User: The target is a phage tail assembly protein from unclassified Opitutaceae, possibly just one domain of it: MTTIKLKHPFKKADGTECSEVTIRRPLVRDLRIMHNSGGTDFDKEARLAGNLAELSPEDIDRMDGADFLEVSKAAAGFISPRATT

The starting design is a 68-residue minibinder: SEEIERKFDEFDRLLDRFIEVLREDRDEAEMRRILARFREIARYLRENGASLTPQQGAAIEVAELILQ

In silico complex, binder last:
């Protein structure tokens, strides 16, 4: 698991404050769900990142763009050998 | 190929730079230059039988929305 401290905490859909995101390593099921989802690359990546971080689509929509890019990049690092070195 | 791997590496470095600029002063000209380079890399990969990852494609979409 990896924890990312957000530079811009946000209020989740359930009203609680989110100041950090903890992402787990993806299972094959997470990757299959992402690949089977429709939409653009953003929709697919938001689905993956949200599943790994246990954030709803509404939660993702409330994140600062730079914080989202950091979380998305960290999630991709679990899959890509280049990102881990 | 080595050239394709260099393009993926360049994209990742530019993404780090884009995030840095976005967090600090949001220099719009610099962000637009990076977005233009993202698009060039995507075109190069497509022309050579490769493609960006979903994460990288999502980064372009986020950059486009920010710079609308």
């Amino acid at each position: 698991m990896t924890t990312i401290k957000l530079k811009h905490p946000f209020k989740k859909a359930d009203g609680t404050e989110c100041s950090e995101v903890t992402i787990r390593r993806p299972l094959v099921r997470d990757l299959r769900i992402m690949h089977n989802s429709g939409g653009t690359d953003f929709d697919k990546e938001a689905r993956l990142a949200g599943n790994l971080a246990e954030l709803s689509p509404e939660d993702i929509d409330r994140m600062d763009g730079a914080d989202f890019l950091e979380v998305s990049k960290a999630a991709a690092g679990f899959i890509s050998p280049r990102a881990t070195t | 190929s080595e050239e394709i791997e260099r393009k993926f590496d360049e994209f990742d470095r530019l993404l780090d730079r884009f995030i840095e600029v976005l967090r600090e002063d949001r220099d719009e000209a610099e962000m637009r230059r990076i977005l233009a380079r993202f698009r060039e890399i995507a075109r190069y990969l497509r022309e050579n039988g490769a493609s960006l990852t979903p994460q990288q494609g999502a980064a372009i979409e986020v950059a486009e929305l920010i710079l609308q």

Where do they meet?

Reply: The binder's first and third helices lie against a mostly helical site. The target offers a hydrophobic patch around Phe42, Phe68 and Leu69, bordered by charged residues such as Asp41, Glu45, Lys73 and Arg82. Every structure and effect here is a prediction, with no binding measurements behind it. Each mutant is made from, and compared with, the best design so far, called the working design.

User: What about threonine in place of the binder's Pro54? This proline, in the third helix, only grazes the target's Met34, Asp41 and Glu45.

Reply: That is predicted to strengthen binding, and Thr54 enters the working design. It rests against the target's Asp41 and Lys44, so a small polar side chain probably suits this charged edge better than the proline ring.

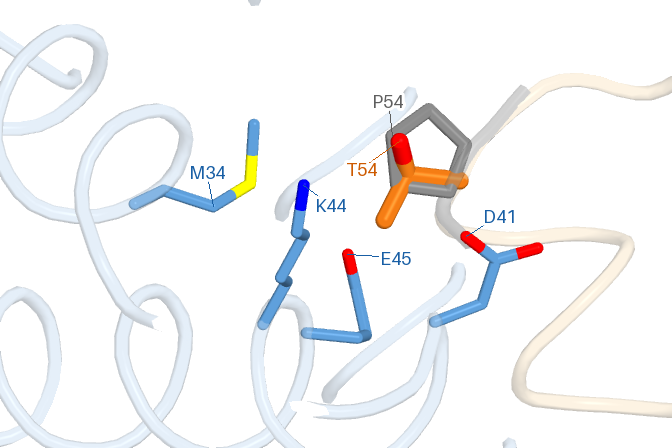
Threonine in place of Pro54 near the target's Met34, Asp41, Lys44 and Glu45, with the old side chain gray, the new one orange and target residues blue. Each close-up shows one of several predicted models, with close polar atoms joined by dashes; some don't hold up in repeat predictions, and the text doesn't count them.

User: Take tyrosine in place of Gln55 with serine in place of Glu61, both in the third helix. The glutamine lies against the target's Glu45, Ser72 and Ala76. The glutamate touches Phe42 and hydrogen-bonds to Thr40 and the backbone of Asp41 and Phe42.

Reply: The pair is a predicted loss. Tyr55 trades the target's Glu45 for Leu69 and Lys73, while Ser61 keeps only the contact with Phe42. Losing the hydrogen bonds may be the cost, though the tyrosine could share the blame.

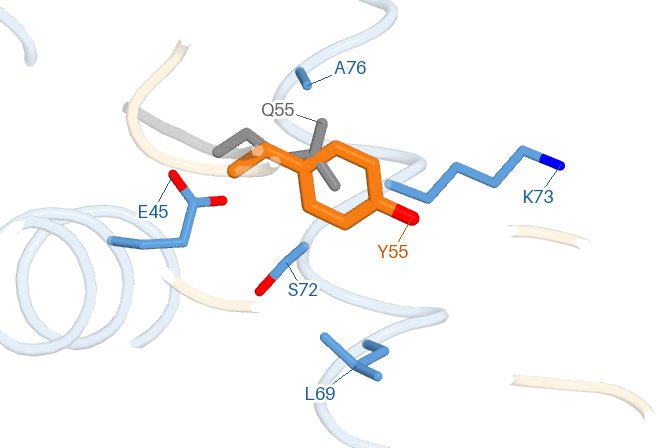
Tyrosine in place of Gln55, with the target's Glu45, Leu69, Ser72, Lys73 and Ala76.

User: And alanine in place of Thr53, a loop residue that leans on the target's Arg82?

Reply: Predicted binding stays about the same, so the threonine remains. Alanine makes no lasting contact, which suggests that this touch on the target's Arg82 is worth little.

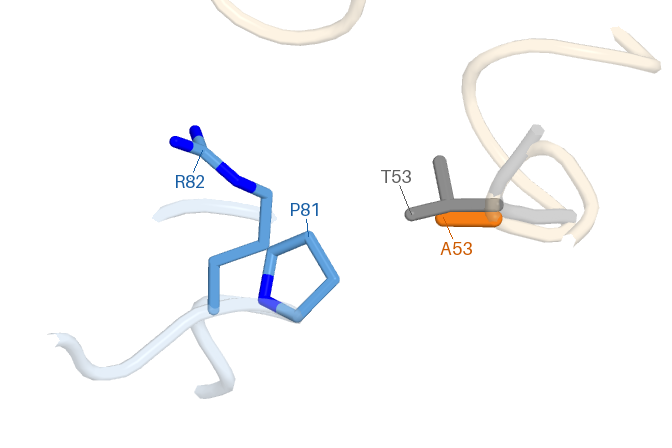
Alanine in place of Thr53, beside the target's Pro81 and Arg82.

User: In the first helix, Glu5 brushes the target's Arg82 and Phe8 sits against it. What happens with aspartate in place of Glu5 and serine in place of Phe8?

Reply: No clear difference is predicted, and neither is kept. Both shorter side chains lose touch with the target, so an aromatic ring against its Arg82 appears dispensable.

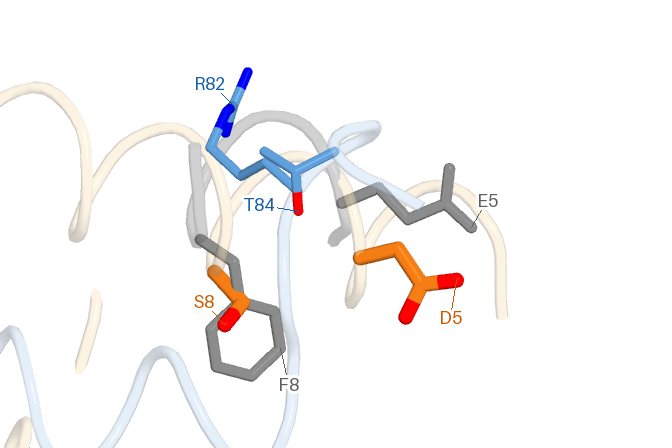
Aspartate in place of Glu5 and serine in place of Phe8, near the target's Arg82 and Thr84.

User: Suppose we put aspartate in place of Phe8, next to that arginine, and phenylalanine in place of Glu61, which hydrogen-bonds to the target's Thr40, Asp41 and Phe42.

Reply: Together they are predicted to weaken binding. Asp8 forms a salt bridge with the target's Arg82, but Phe61 merely lies against Phe42. Its ring cannot replace the glutamate's hydrogen bonds, and an exposed salt bridge may be poor compensation.

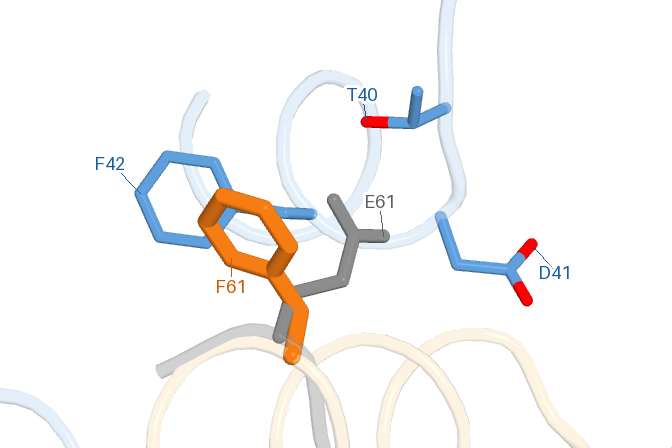
Phenylalanine in place of Glu61, with the target's Thr40, Asp41 and Phe42.

User: How about glutamate in place of Arg23 and serine in place of Ala58? The arginine, in the first helix, touches the target's Lys7 and Ala66 and forms a salt bridge with Asp67. The alanine, in the third, sits against Phe42 and Glu45.

Reply: This mutant brings a predicted gain and becomes the working design. Glu23 gives up the salt bridge and sits near the target's acidic Asp64 and Asp67, but it hydrogen-bonds to His8 and still touches Lys7 and Ala66. Ser58 adds contact with the target's Asp41. Either new interaction could be responsible.

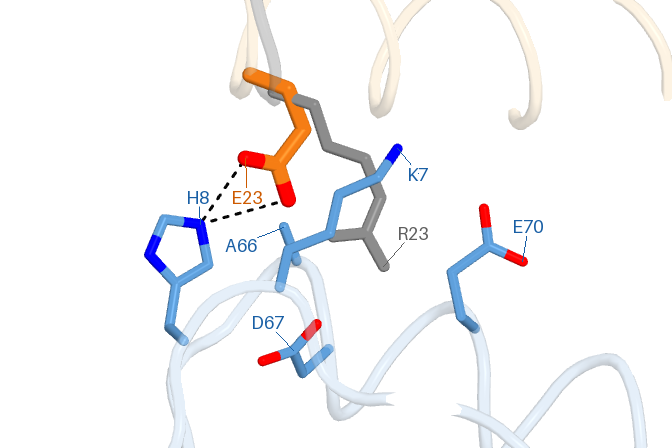
Glutamate in place of Arg23, among the target's Lys7, His8, Ala66, Asp67 and Glu70.

User: Ala59, in the third helix, only just reaches the target's Leu69. What does isoleucine in place of Ala59 do?

Reply: The predicted loss is large. Isoleucine does press on the target's Leu69, but the binder's Leu15 loses its contact there, and Gln55 leaves the target's Ser72 while gaining a hydrogen bond to Glu45. The extra bulk probably displaces neighbours that already fit.

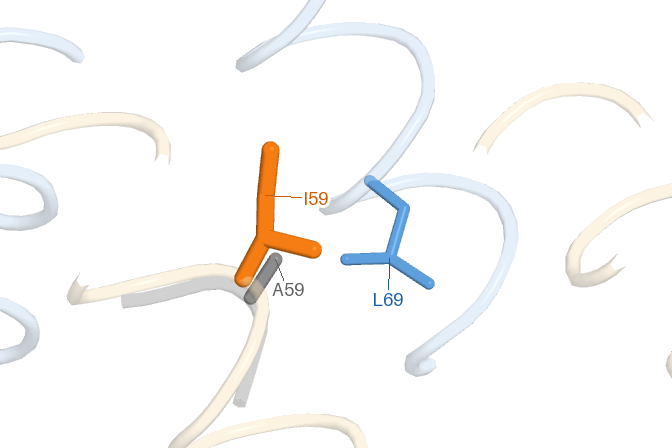
Isoleucine in place of Ala59, facing the target's Leu69.

User: And threonine in place of Ser58, which nestles against the target's Asp41, Phe42 and Glu45?

Reply: It is predicted to weaken binding sharply, even though Thr58 hydrogen-bonds to the target's backbone at Asp41 and Phe42 and reaches Phe68. The contacts alone do not explain this. Perhaps a space that accepts alanine or serine is too tight for a branched side chain.

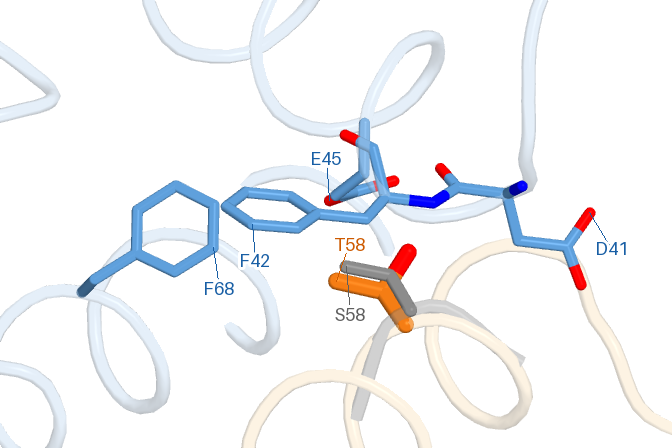
Threonine in place of Ser58, with the target's Asp41, Phe42, Glu45 and Phe68.

User: Consider tyrosine in place of Phe8, which now just skims the target's Thr84, with arginine in place of Glu61. That glutamate makes its hydrogen bonds close to the like charge of the target's Asp41.

Reply: A large predicted loss follows. Tyr8 lies against the target's Arg82, while Arg61 touches only Phe42 and forms no salt bridge with Asp41. Backbone NH groups need a hydrogen-bond acceptor, which arginine's side chain lacks, so position 61 is the likelier cause.

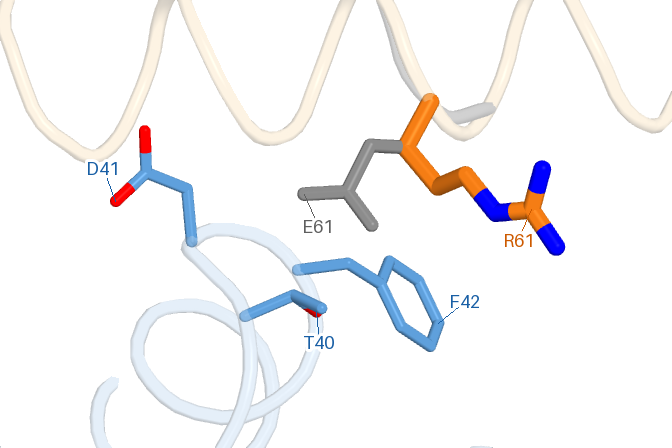
Arginine in place of Glu61, near the target's Thr40, Asp41 and Phe42.

User: What about arginine in place of Glu23 with aspartate in place of Glu61? The first glutamate hydrogen-bonds to the target's His8, the second to Thr40 and the backbone beyond it.

Reply: Predicted binding is essentially unchanged, and the working design keeps both glutamates. Arg23 swaps the target's His8 for the salt bridge with Asp67. Asp61 loses Thr40 but holds the backbone of Asp41 and Phe42. Unless the changes offset each other, position 23 accepts either charge and a shorter carboxylate serves at 61.

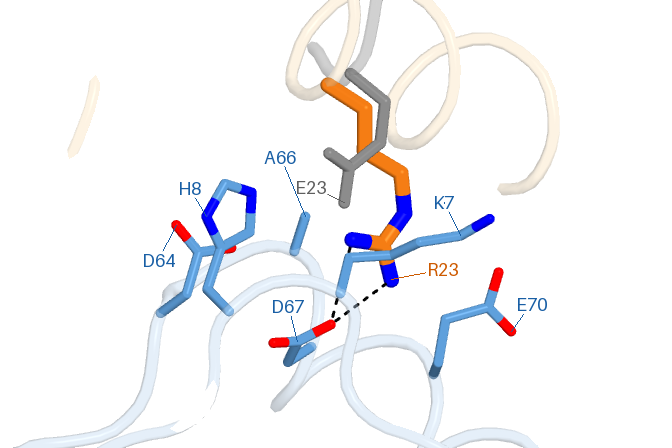
Arginine in place of Glu23, with the target's Lys7, His8, Asp64 and Asp67.

User: Now phenylalanine in place of Ile4, a first-helix residue that hardly reaches the target's Thr84, and asparagine in place of Glu61, with its bonds to Thr40, Asp41 and Phe42?

Reply: This combination is predicted to weaken binding. Phe4 finds no stable contact, and Asn61 hydrogen-bonds only to the backbone of the target's Phe42. A neutral amide may grip this stretch less well than a carboxylate, although the phenylalanine could also contribute.

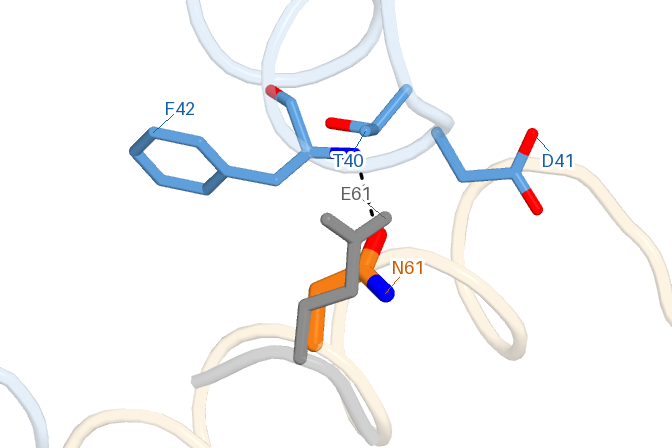
Asparagine in place of Glu61, beside the target's Thr40, Asp41 and Phe42.

User: Leu15, in the first helix, rests on the target's Leu69 and Lys73, and Gln55 on Glu45, Ser72, Lys73 and Ala76. How does serine in place of Leu15 fare with lysine in place of Gln55?

Reply: That is a large predicted loss, and no reliable bound arrangement emerges from which to read contacts. Serine may strip hydrophobic cover from the target's Leu69, or lysine may be repelled by its Lys73.

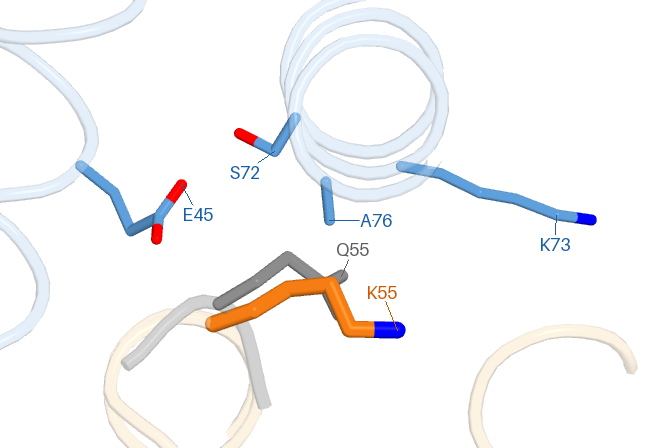
Lysine in place of Gln55, with the target's Glu45, Ser72, Lys73 and Ala76.

User: At the binder's N-terminus, Ser1 and Ile4 both graze the target's Thr84. What of histidine in place of Ser1 and tyrosine in place of Ile4?

Reply: They are predicted to weaken binding. Neither ring settles on the target, and losing such faint contacts hardly accounts for the result.

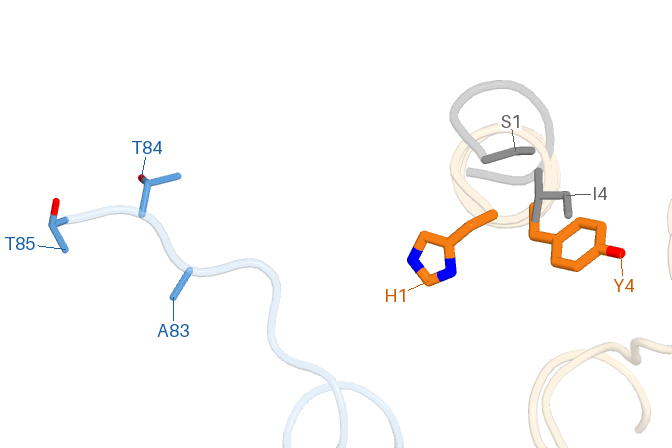
Histidine in place of Ser1 and tyrosine in place of Ile4, near the target's Ala83, Thr84 and Thr85.

User: And leucine in place of Phe8 with alanine in place of Leu65? The phenylalanine skims the target's Thr84, while Leu65, in the third helix, has no regular contact with the target.

Reply: Here there is a predicted gain, and both changes join the working design. Leu8 only brushes the target's Arg82 and Ala65 makes no lasting contact, so the interface gives no evident reason. Both residues favor helices and might act through the binder's own fold.

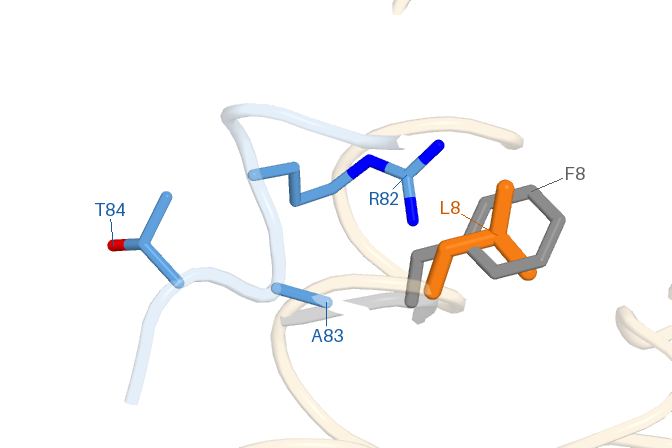
Leucine in place of Phe8, near the target's Arg82, Ala83 and Thr84.

User: Tyr44, in the binder's second helix, stays clear of the target. Does tryptophan in place of Tyr44 matter?

Reply: The prediction barely moves, so tyrosine stays. Tryptophan is also out of reach, probably just exchanging one aromatic ring for another away from the interface.

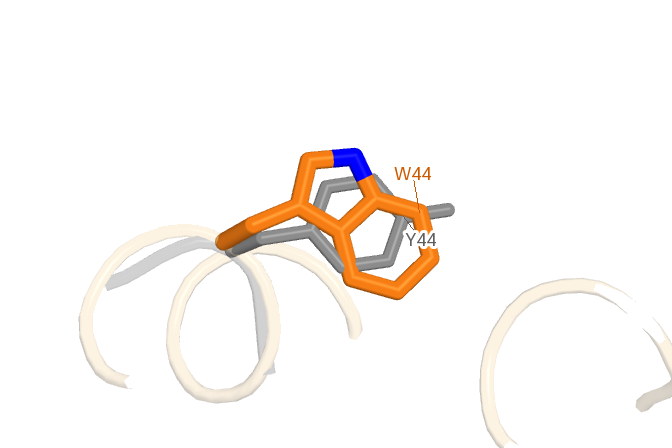
Tryptophan in place of Tyr44, with no target residue close enough to draw.

User: What about threonine in place of Asp25, a first-helix residue with no steady hold on the target?

Reply: That is predicted to be neutral and is not adopted. Threonine makes no steady contact either, so the charge here seems unimportant.

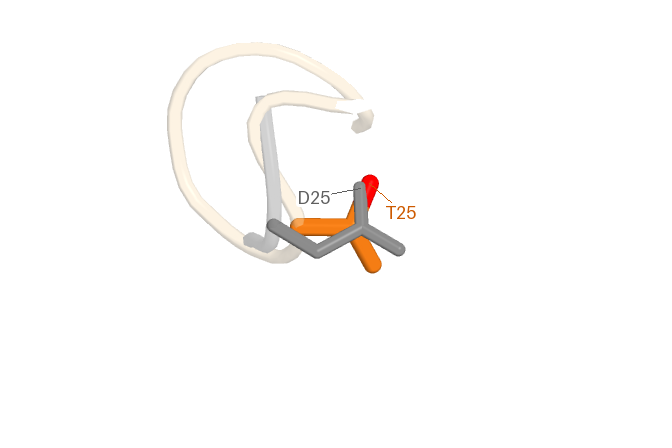
Threonine in place of Asp25, with no target residue near enough to show.

User: Which design comes out best overall?

Reply: The working design with Leu8, Glu23, Thr54, Ser58 and Ala65. It has a confidently modelled interface and a large predicted gain over the start. Its sequence is: SEEIERKLDEFDRLLDRFIEVLEEDRDEAEMRRILARFREIARYLRENGASLTTQQGSAIEVAEAILQ

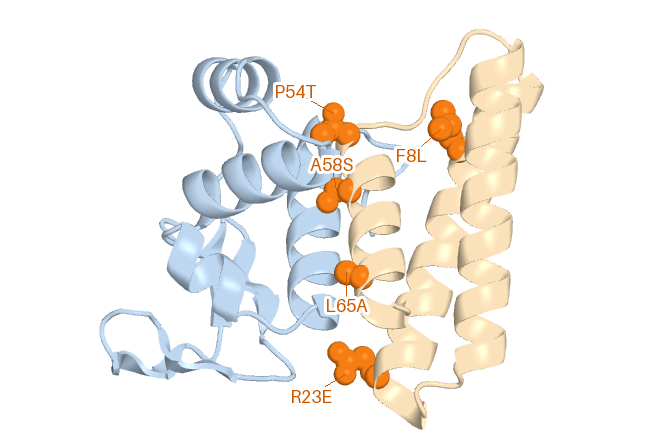
The final complex, with the target pale blue, the binder pale orange and the side chains that differ from the start as orange spheres.

User: So what does this target want from a binder?

Reply: The predictions favor a hydrophobic centre, with the binder's Leu15, Phe18, Ile19, Leu22 and Val62 covering the target's Phe42, Ala66, Phe68 and Leu69. That rests mainly on the modelled contacts, since only Leu15 is varied.

Beside it, they favor a carboxylate at binder position 61 to hold the target's backbone at Asp41 and Phe42, although every change there comes paired with another. They also favor threonine at 54, a small unbranched residue such as serine at 58, and alanine at 59, with glutamine retained at 55. Around the rim, the binder's Asp16 pairs with the target's Lys73, Glu5 and Asp9 pair with Arg82, and position 23 seems to take glutamate or arginine. Leu8 and Ala65 are favored together, for unclear reasons.

The things to avoid are extra bulk at 58 or 59, losing the carboxylate at 61, serine at 15 combined with lysine at 55, and probably aromatic residues at the N-terminus.